Side-chain variants of a nanobody against Thalassospira RecA

The nanobody covered a patch of largely nonpolar β-strands and neighbouring loops on its target, recombinase RecA from Thalassospira (the sequence shown may be only one domain). All structures and changes in binding described here came from computation, and none was measured.

Target sequence: MKNYIQAGSSLLFVNATGATIASGSPVVVGSQIGVAAVDIADGESGTVQMCDVFSLPKSAGSAIVQGDAVIFDVAASAFVPSSEAPAEGDIVGACTAWEAAESAATSVVVKINTGVGTVTPA

Starting nanobody, numbered sequentially and not by an antibody scheme: DVQLVESGGGLVQPGGSLRLSCAASGFTSSIHIMGWFRQAPGKEREFIGAIIIRSGKTYYAVSEKGRFTISRDNSKNTLYLQMNSLRPEDTAVYYCAASRSQVLSEGEEYFDYWGQGTLVTVSS

In the starting model, CDR3 ran against the target strands carrying Phe13, Val14, Val28 and Val29, and reached out to target Glu88 and Val119. CDR1 and CDR2 sat by the target loop from Ala16 to Gly18. Every mutation below was in the nanobody, and each trial was compared with the parent sequence, meaning the best design up to that point.

Trial 1 was Tyr59Trp in CDR2. The tyrosine rested on target Val14 and hydrogen-bonded to the backbone of target Gly43. The mutation was predicted to be deleterious. The variant could not be placed reliably on the target, so its contacts were unknown, but tryptophan lacks the hydroxyl and its wider ring may have fitted the spot poorly.

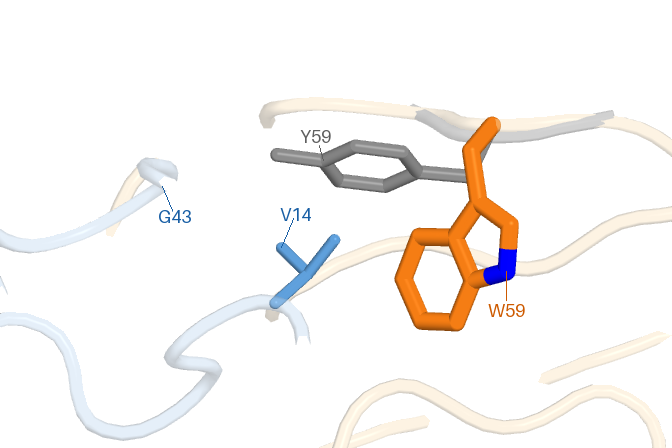
Tyr59Trp laid onto the parent pose, with the old side chain in gray, the new one in orange, and target Val14 and Gly43 in blue. Each close-up shows one of several predicted models, with close polar atoms joined by dashes; a bond that most other predictions lack is treated as absent in the text.

Trial 2, Ile52Tyr, changed a CDR2 residue that lay against target Ala16. It scored far below the parent sequence and gave no dependable complex. A long, rigid ring with a polar tip was probably hard to accommodate where a compact aliphatic side chain had met the loop.

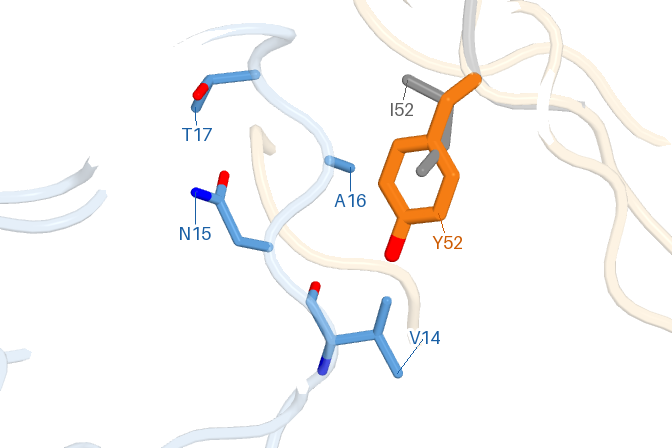
Ile52Tyr overlaid on the parent pose beside target Val14, Asn15, Ala16 and Thr17.

Trial 3 tested Asp112Pro in CDR3, where the aspartate only grazed target Val119. This was predicted to weaken binding, and the binding mode became uncertain. So slight a contact hardly explained the loss. Proline restricts the backbone and removes an amide hydrogen, so it may have disturbed the shape of CDR3.

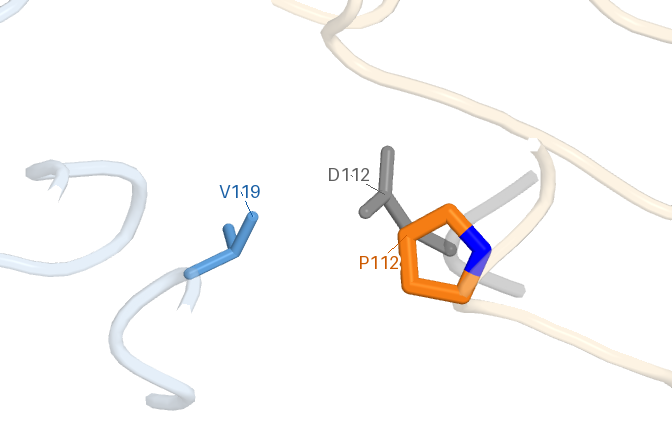
Asp112Pro near target Val119.

Trial 4 was Gln102Asp in CDR3. The glutamine's main chain paired with the main chain of target Ala16 and Val28, while the residue also lay against target Thr17 and Val28 and hydrogen-bonded through its side chain to the Val28 backbone. The variant scored below the parent sequence, with no clear placement. Aspartate is shorter and cannot donate a side-chain hydrogen bond, and burying its charge here was probably costly.

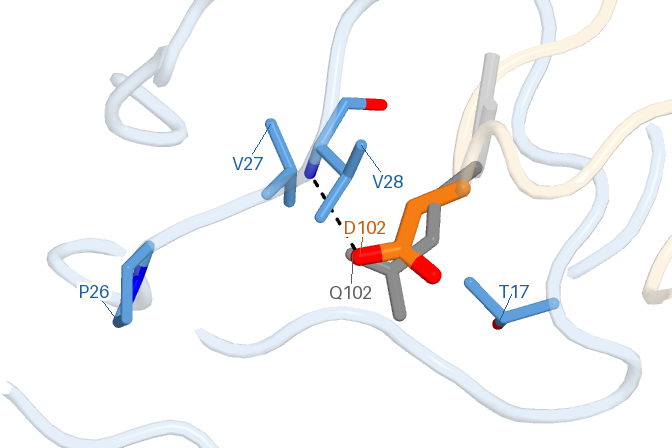
Gln102Asp among target Thr17, Pro26, Val27 and Val28.

Trial 5 combined Arg54Leu+Arg100Asp. Arg54 in CDR2 leaned on target Gly18, and Arg100 in CDR3 formed a salt bridge with target Glu88 while touching target Gly89 and Val119. The pair was predicted to be deleterious and yielded no trustworthy arrangement. An aspartate facing Glu88 could have been repelled, although the effects of the two mutations could not be separated.

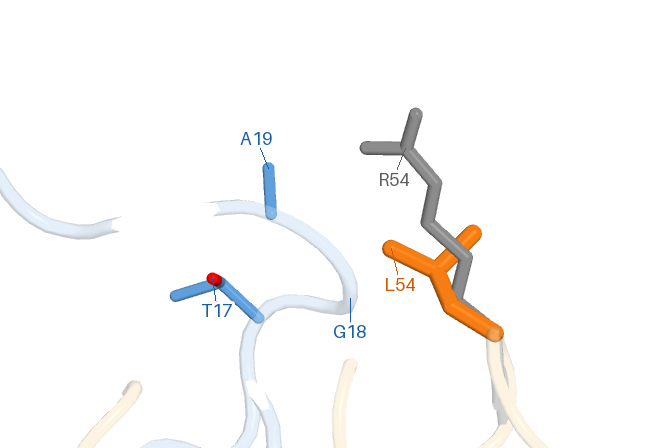
Arg54Leu superimposed on the parent pose near target Thr17, Gly18 and Ala19.

Trial 6, Tyr110Phe, took the hydroxyl off a CDR3 ring that sat against target Val29. It was predicted to weaken binding greatly, and no reliable complex emerged. The Val29 contact did not account for this, since phenylalanine could in principle have made it too. The hydroxyl may have helped to hold the loop in shape.

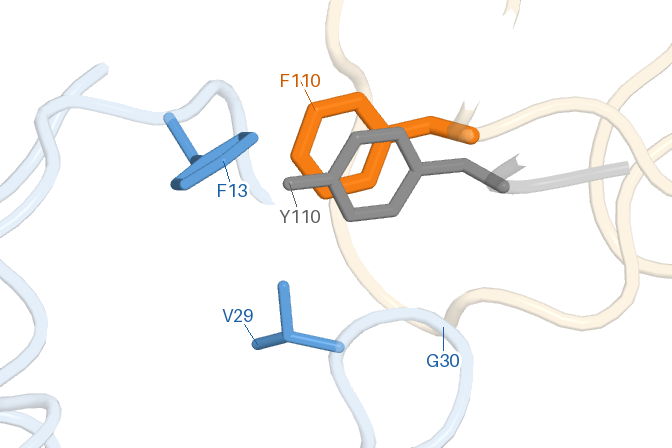
Tyr110Phe with target Phe13, Val29 and Gly30.

Trial 7 was His32Tyr in CDR1, where the histidine just brushed target Ala16 and Thr17. The mutation was predicted to be beneficial and was carried forward in the parent sequence. Tyrosine made fuller contact with both residues, so its longer aromatic side chain probably filled space that histidine had left open.

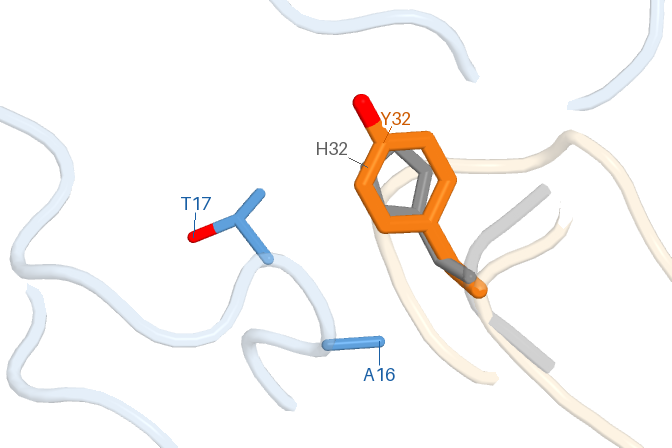
His32Tyr beside target Ala16 and Thr17.

Trial 8 introduced Ser55Arg in CDR2, at a serine in marginal contact with target Asp42. The variant scored far below the parent sequence and could not be positioned with confidence. A nearby acid might seem to invite an arginine, but the bulky side chain may have lacked the room or the angle to form a salt bridge.

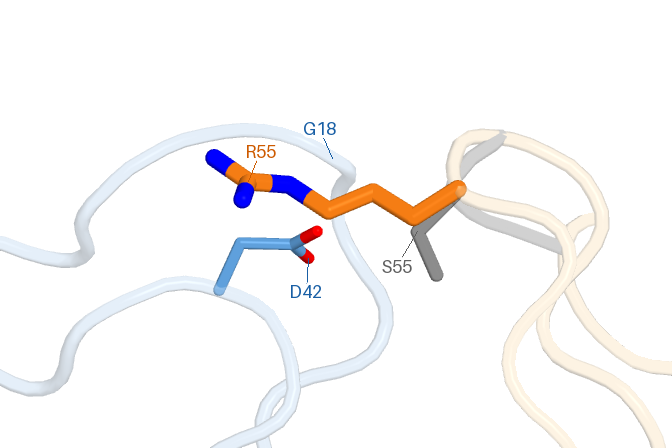
Ser55Arg laid onto the parent pose near target Gly18 and Asp42.

Trial 9, Gln102Met, replaced the glutamine that bridged target Ala16, Thr17 and Val28. It was predicted to be strongly deleterious, leaving the interface unresolved. Methionine has about the same reach as glutamine but no amide, which suggested that hydrogen bonding to the Val28 backbone mattered beyond simply filling the space.

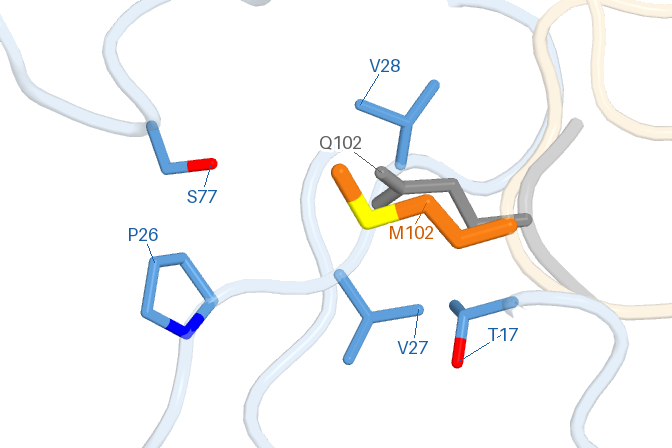
Gln102Met among target Thr17, Pro26, Val27, Val28 and Ser77.

Trial 10 was Tyr110Arg, at the ring that covered target Val29. It scored far below the parent sequence, and its contacts could not be assigned. A flexible, charged side chain was probably a poor partner for valine. Together with the phenylalanine result, this hinted that the position needed both the ring and its hydroxyl.

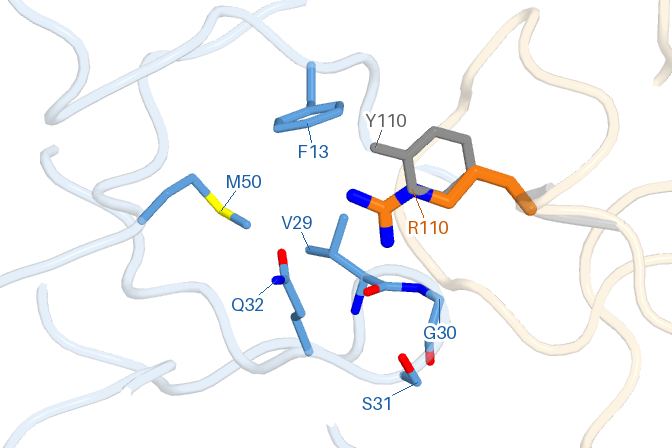
Tyr110Arg overlaid on the parent pose, with target residues including Phe13, Val29, Gly30 and Met50.

Trial 11 tested Ile52Leu, at the CDR2 contact with target Ala16. It was predicted to strengthen binding greatly, and it joined His32Tyr in the parent sequence. Leucine touched the same alanine, so the contacts alone did not explain the gain. Moving the branch one carbon away from the backbone may have given a closer fit without the bulk of tyrosine.

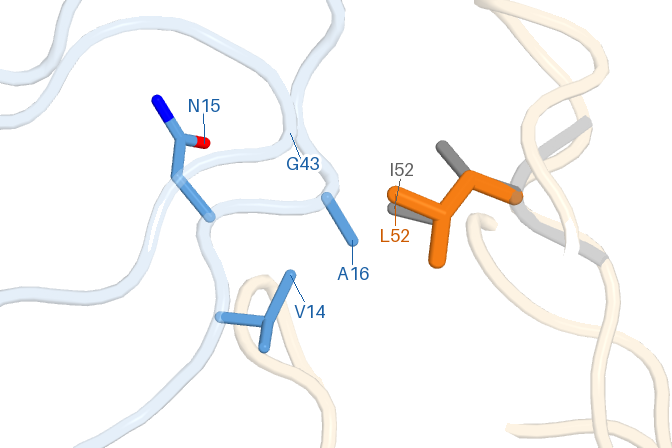
Ile52Leu with target Val14, Asn15, Ala16 and Gly43.

Trial 12 paired Ser101His+Gln102Asp in CDR3. The serine hydrogen-bonded to the backbone of target Gly30, and the glutamine still engaged target Ala16, Thr17 and Val28. The combination was predicted to be strongly deleterious and had no well-defined binding mode. Both side-chain bonds to the target backbone were plausibly lost. Gln102Asp had already scored poorly alone, so the histidine's share remained unknown.

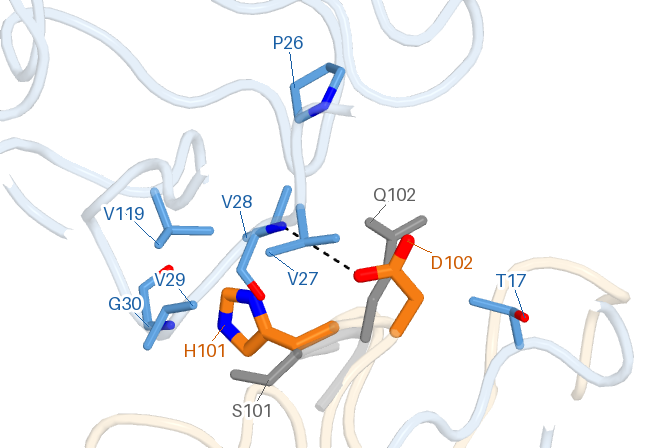
Ser101His+Gln102Asp near target Thr17, Val119 and the stretch from Pro26 to Gly30.

Trial 13 was Gln102Leu, at the same residue between target Thr17 and Val28. This was predicted to weaken binding sharply, and again no dependable structure resulted. Like aspartate and methionine, leucine has no side-chain hydrogen-bond donor. Despite the surrounding valines, the site appeared to call for a neutral polar group to satisfy the target backbone.

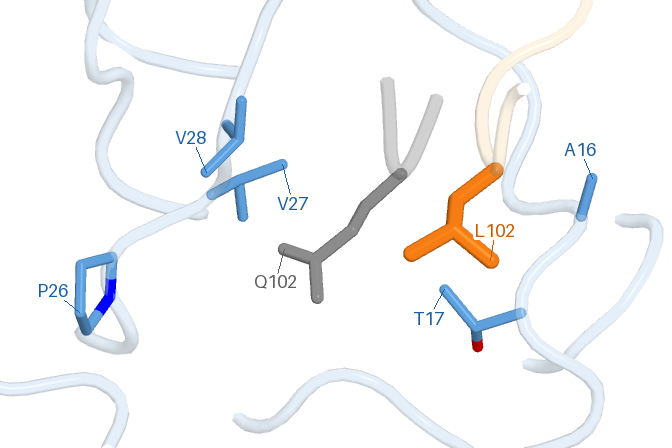
Gln102Leu among target Ala16, Thr17, Pro26, Val27 and Val28.

Trial 14 made Tyr32His+Arg100Glu. The tyrosine lay on target Ala16 and Thr17, while the arginine paired with target Glu88 and touched target Val119. The variant scored far below the parent sequence, and its placement was uncertain. It undid the beneficial mutation of trial 7 and put an acid at the position that had faced Glu88. Either change, or both, could have caused the drop.

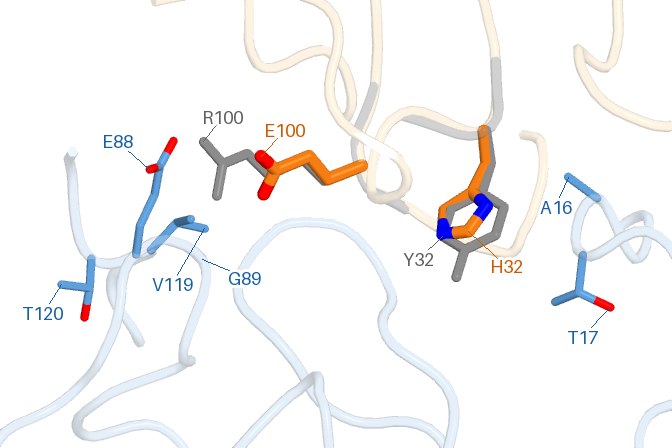
Tyr32His+Arg100Glu superimposed on the parent pose, with target Ala16, Thr17, Glu88, Gly89, Val119 and Thr120.

Trial 15, Tyr59Ala, shortened the side chain that met target Val14 and the backbone of target Gly43. It was predicted to be deleterious. The complex could still be modelled, but alanine made no consistent contact with the target. Elsewhere, nanobody Arg54, Lys57 and Gln102 gained contacts with target Thr17, Gly43 and Val27, respectively, which apparently did not make up for the missing ring.

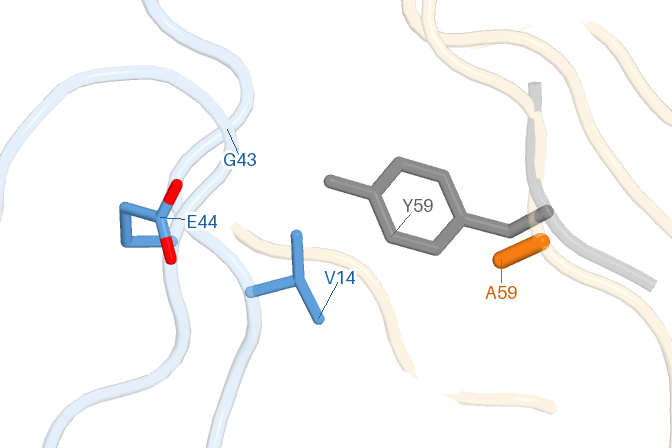
Tyr59Ala near target Val14, Gly43 and Glu44.

Trial 16 put Tyr59Ser at that same contact with target Val14 and Gly43. It scored below the parent sequence. Serine kept no lasting hold on the target, although nanobody Arg54 settled against target Thr17. A hydroxyl on so short a side chain probably could not reach, and tyrosine seemed better sized than either the smaller residues or tryptophan.

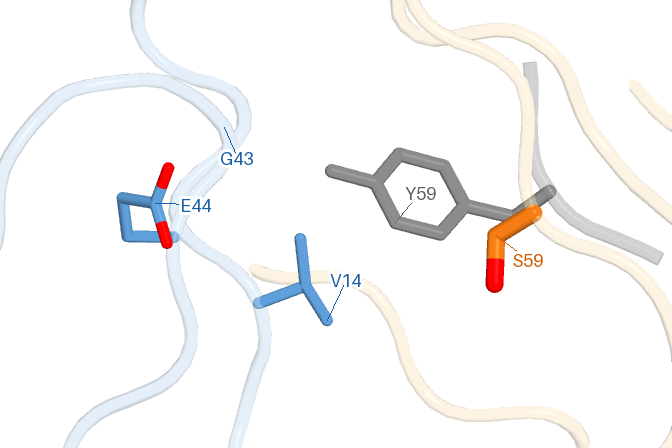
Tyr59Ser beside target Val14, Gly43 and Glu44.

Trial 17 was Val103Tyr in CDR3, where the valine nestled among target Phe13, Val14 and Val29. It was predicted to weaken binding greatly. Tyrosine kept the Phe13 and Val29 contacts and hydrogen-bonded to the backbone of target Gly30, and CDR2 picked up contacts with target Asp42 and Gly43. However, the Val14 contact disappeared, nanobody Ser101 lost its bond to Gly30, and nanobody Gln102 lost its main-chain and side-chain bonds to target Val28. The larger ring probably wedged CDR3 away from the strand.

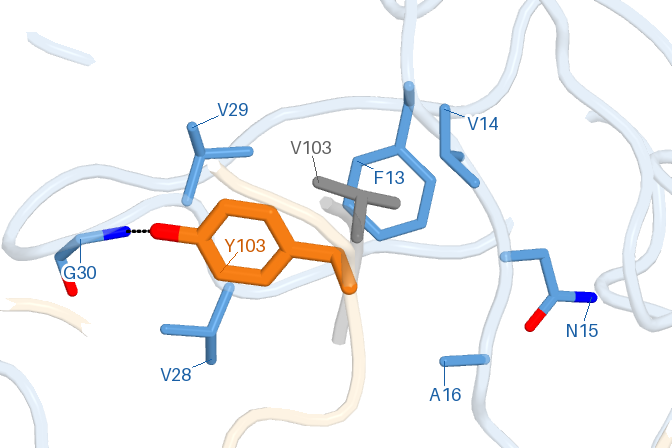
Val103Tyr with the target segments from Phe13 to Ala16 and from Val28 to Gly30.

Trial 18 combined Arg100His+Leu104Phe in CDR3. The arginine formed its salt bridge with target Glu88 and touched target Val119, and the leucine made a main-chain hydrogen bond with target Val14. The pair scored above the parent sequence, and both mutations were kept. His100 rested on target Gly89 and Val119 without the salt bridge, while nanobody Thr28 and Ser30 in CDR1 now hydrogen-bonded to Glu88. Phe104 retained the main-chain bond and lay across target Val14 and Ala16. Nanobody Arg54 and Tyr59 lost their hydrogen bonds to the backbone of target Thr17 and Gly43, respectively. The added nonpolar contact and the new partners for Glu88 may have outweighed those losses, but neither mutation was tested alone.

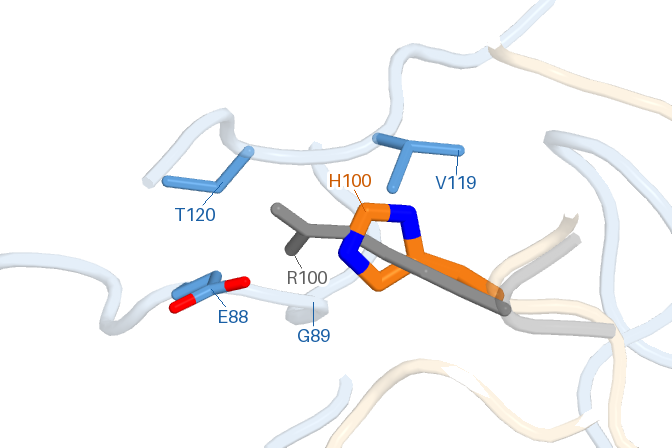
Arg100His near target Glu88, Gly89, Val119 and Thr120.

The best design overall was His32Tyr+Ile52Leu+Arg100His+Leu104Phe. It scored far above the starting nanobody, and its interface was predicted with confidence.

Final sequence: DVQLVESGGGLVQPGGSLRLSCAASGFTSSIYIMGWFRQAPGKEREFIGAILIRSGKTYYAVSEKGRFTISRDNSKNTLYLQMNSLRPEDTAVYYCAASHSQVFSEGEEYFDYWGQGTLVTVSS

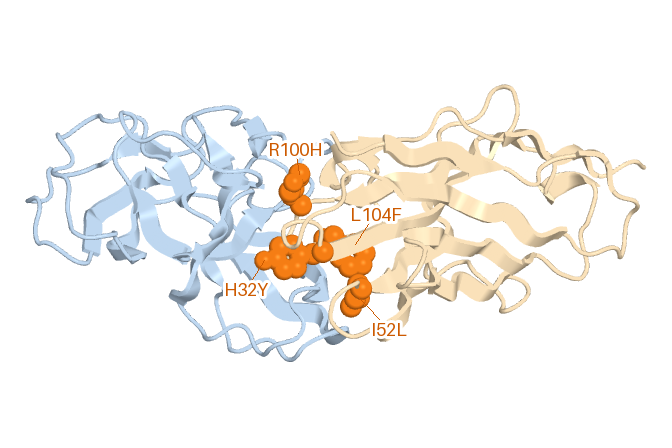
The whole final complex, with the target in pale blue, the nanobody in pale orange and the side chains that differ from the start as orange spheres.

Against this target, the predictions favored a CDR3 held close to the strands, with the main chain of nanobody residues 102 to 104 bonded to target Val14, Ala16 and Val28. Position 102 did best with the neutral amide of glutamine, position 103 with a compact valine, and position 110 with tyrosine against target Phe13 and Val29. Around target Val14, Ala16 and Thr17, they favored tyrosine at nanobody positions 32 and 59 and leucine at 52. Histidine at 100 and phenylalanine at 104 were favored as a pair, even without a salt bridge to target Glu88.

The predictions disfavored tyrosine at nanobody positions 52 and 103, tryptophan or small residues at 59, arginine at 55, phenylalanine or arginine at 110, and proline at 112. Acids at 100 also looked risky, though they appeared only alongside other mutations. In general, the models rewarded closer packing around the target's Ala16 loop, provided that the hydrogen bonds between CDR3 and the target backbone stayed intact.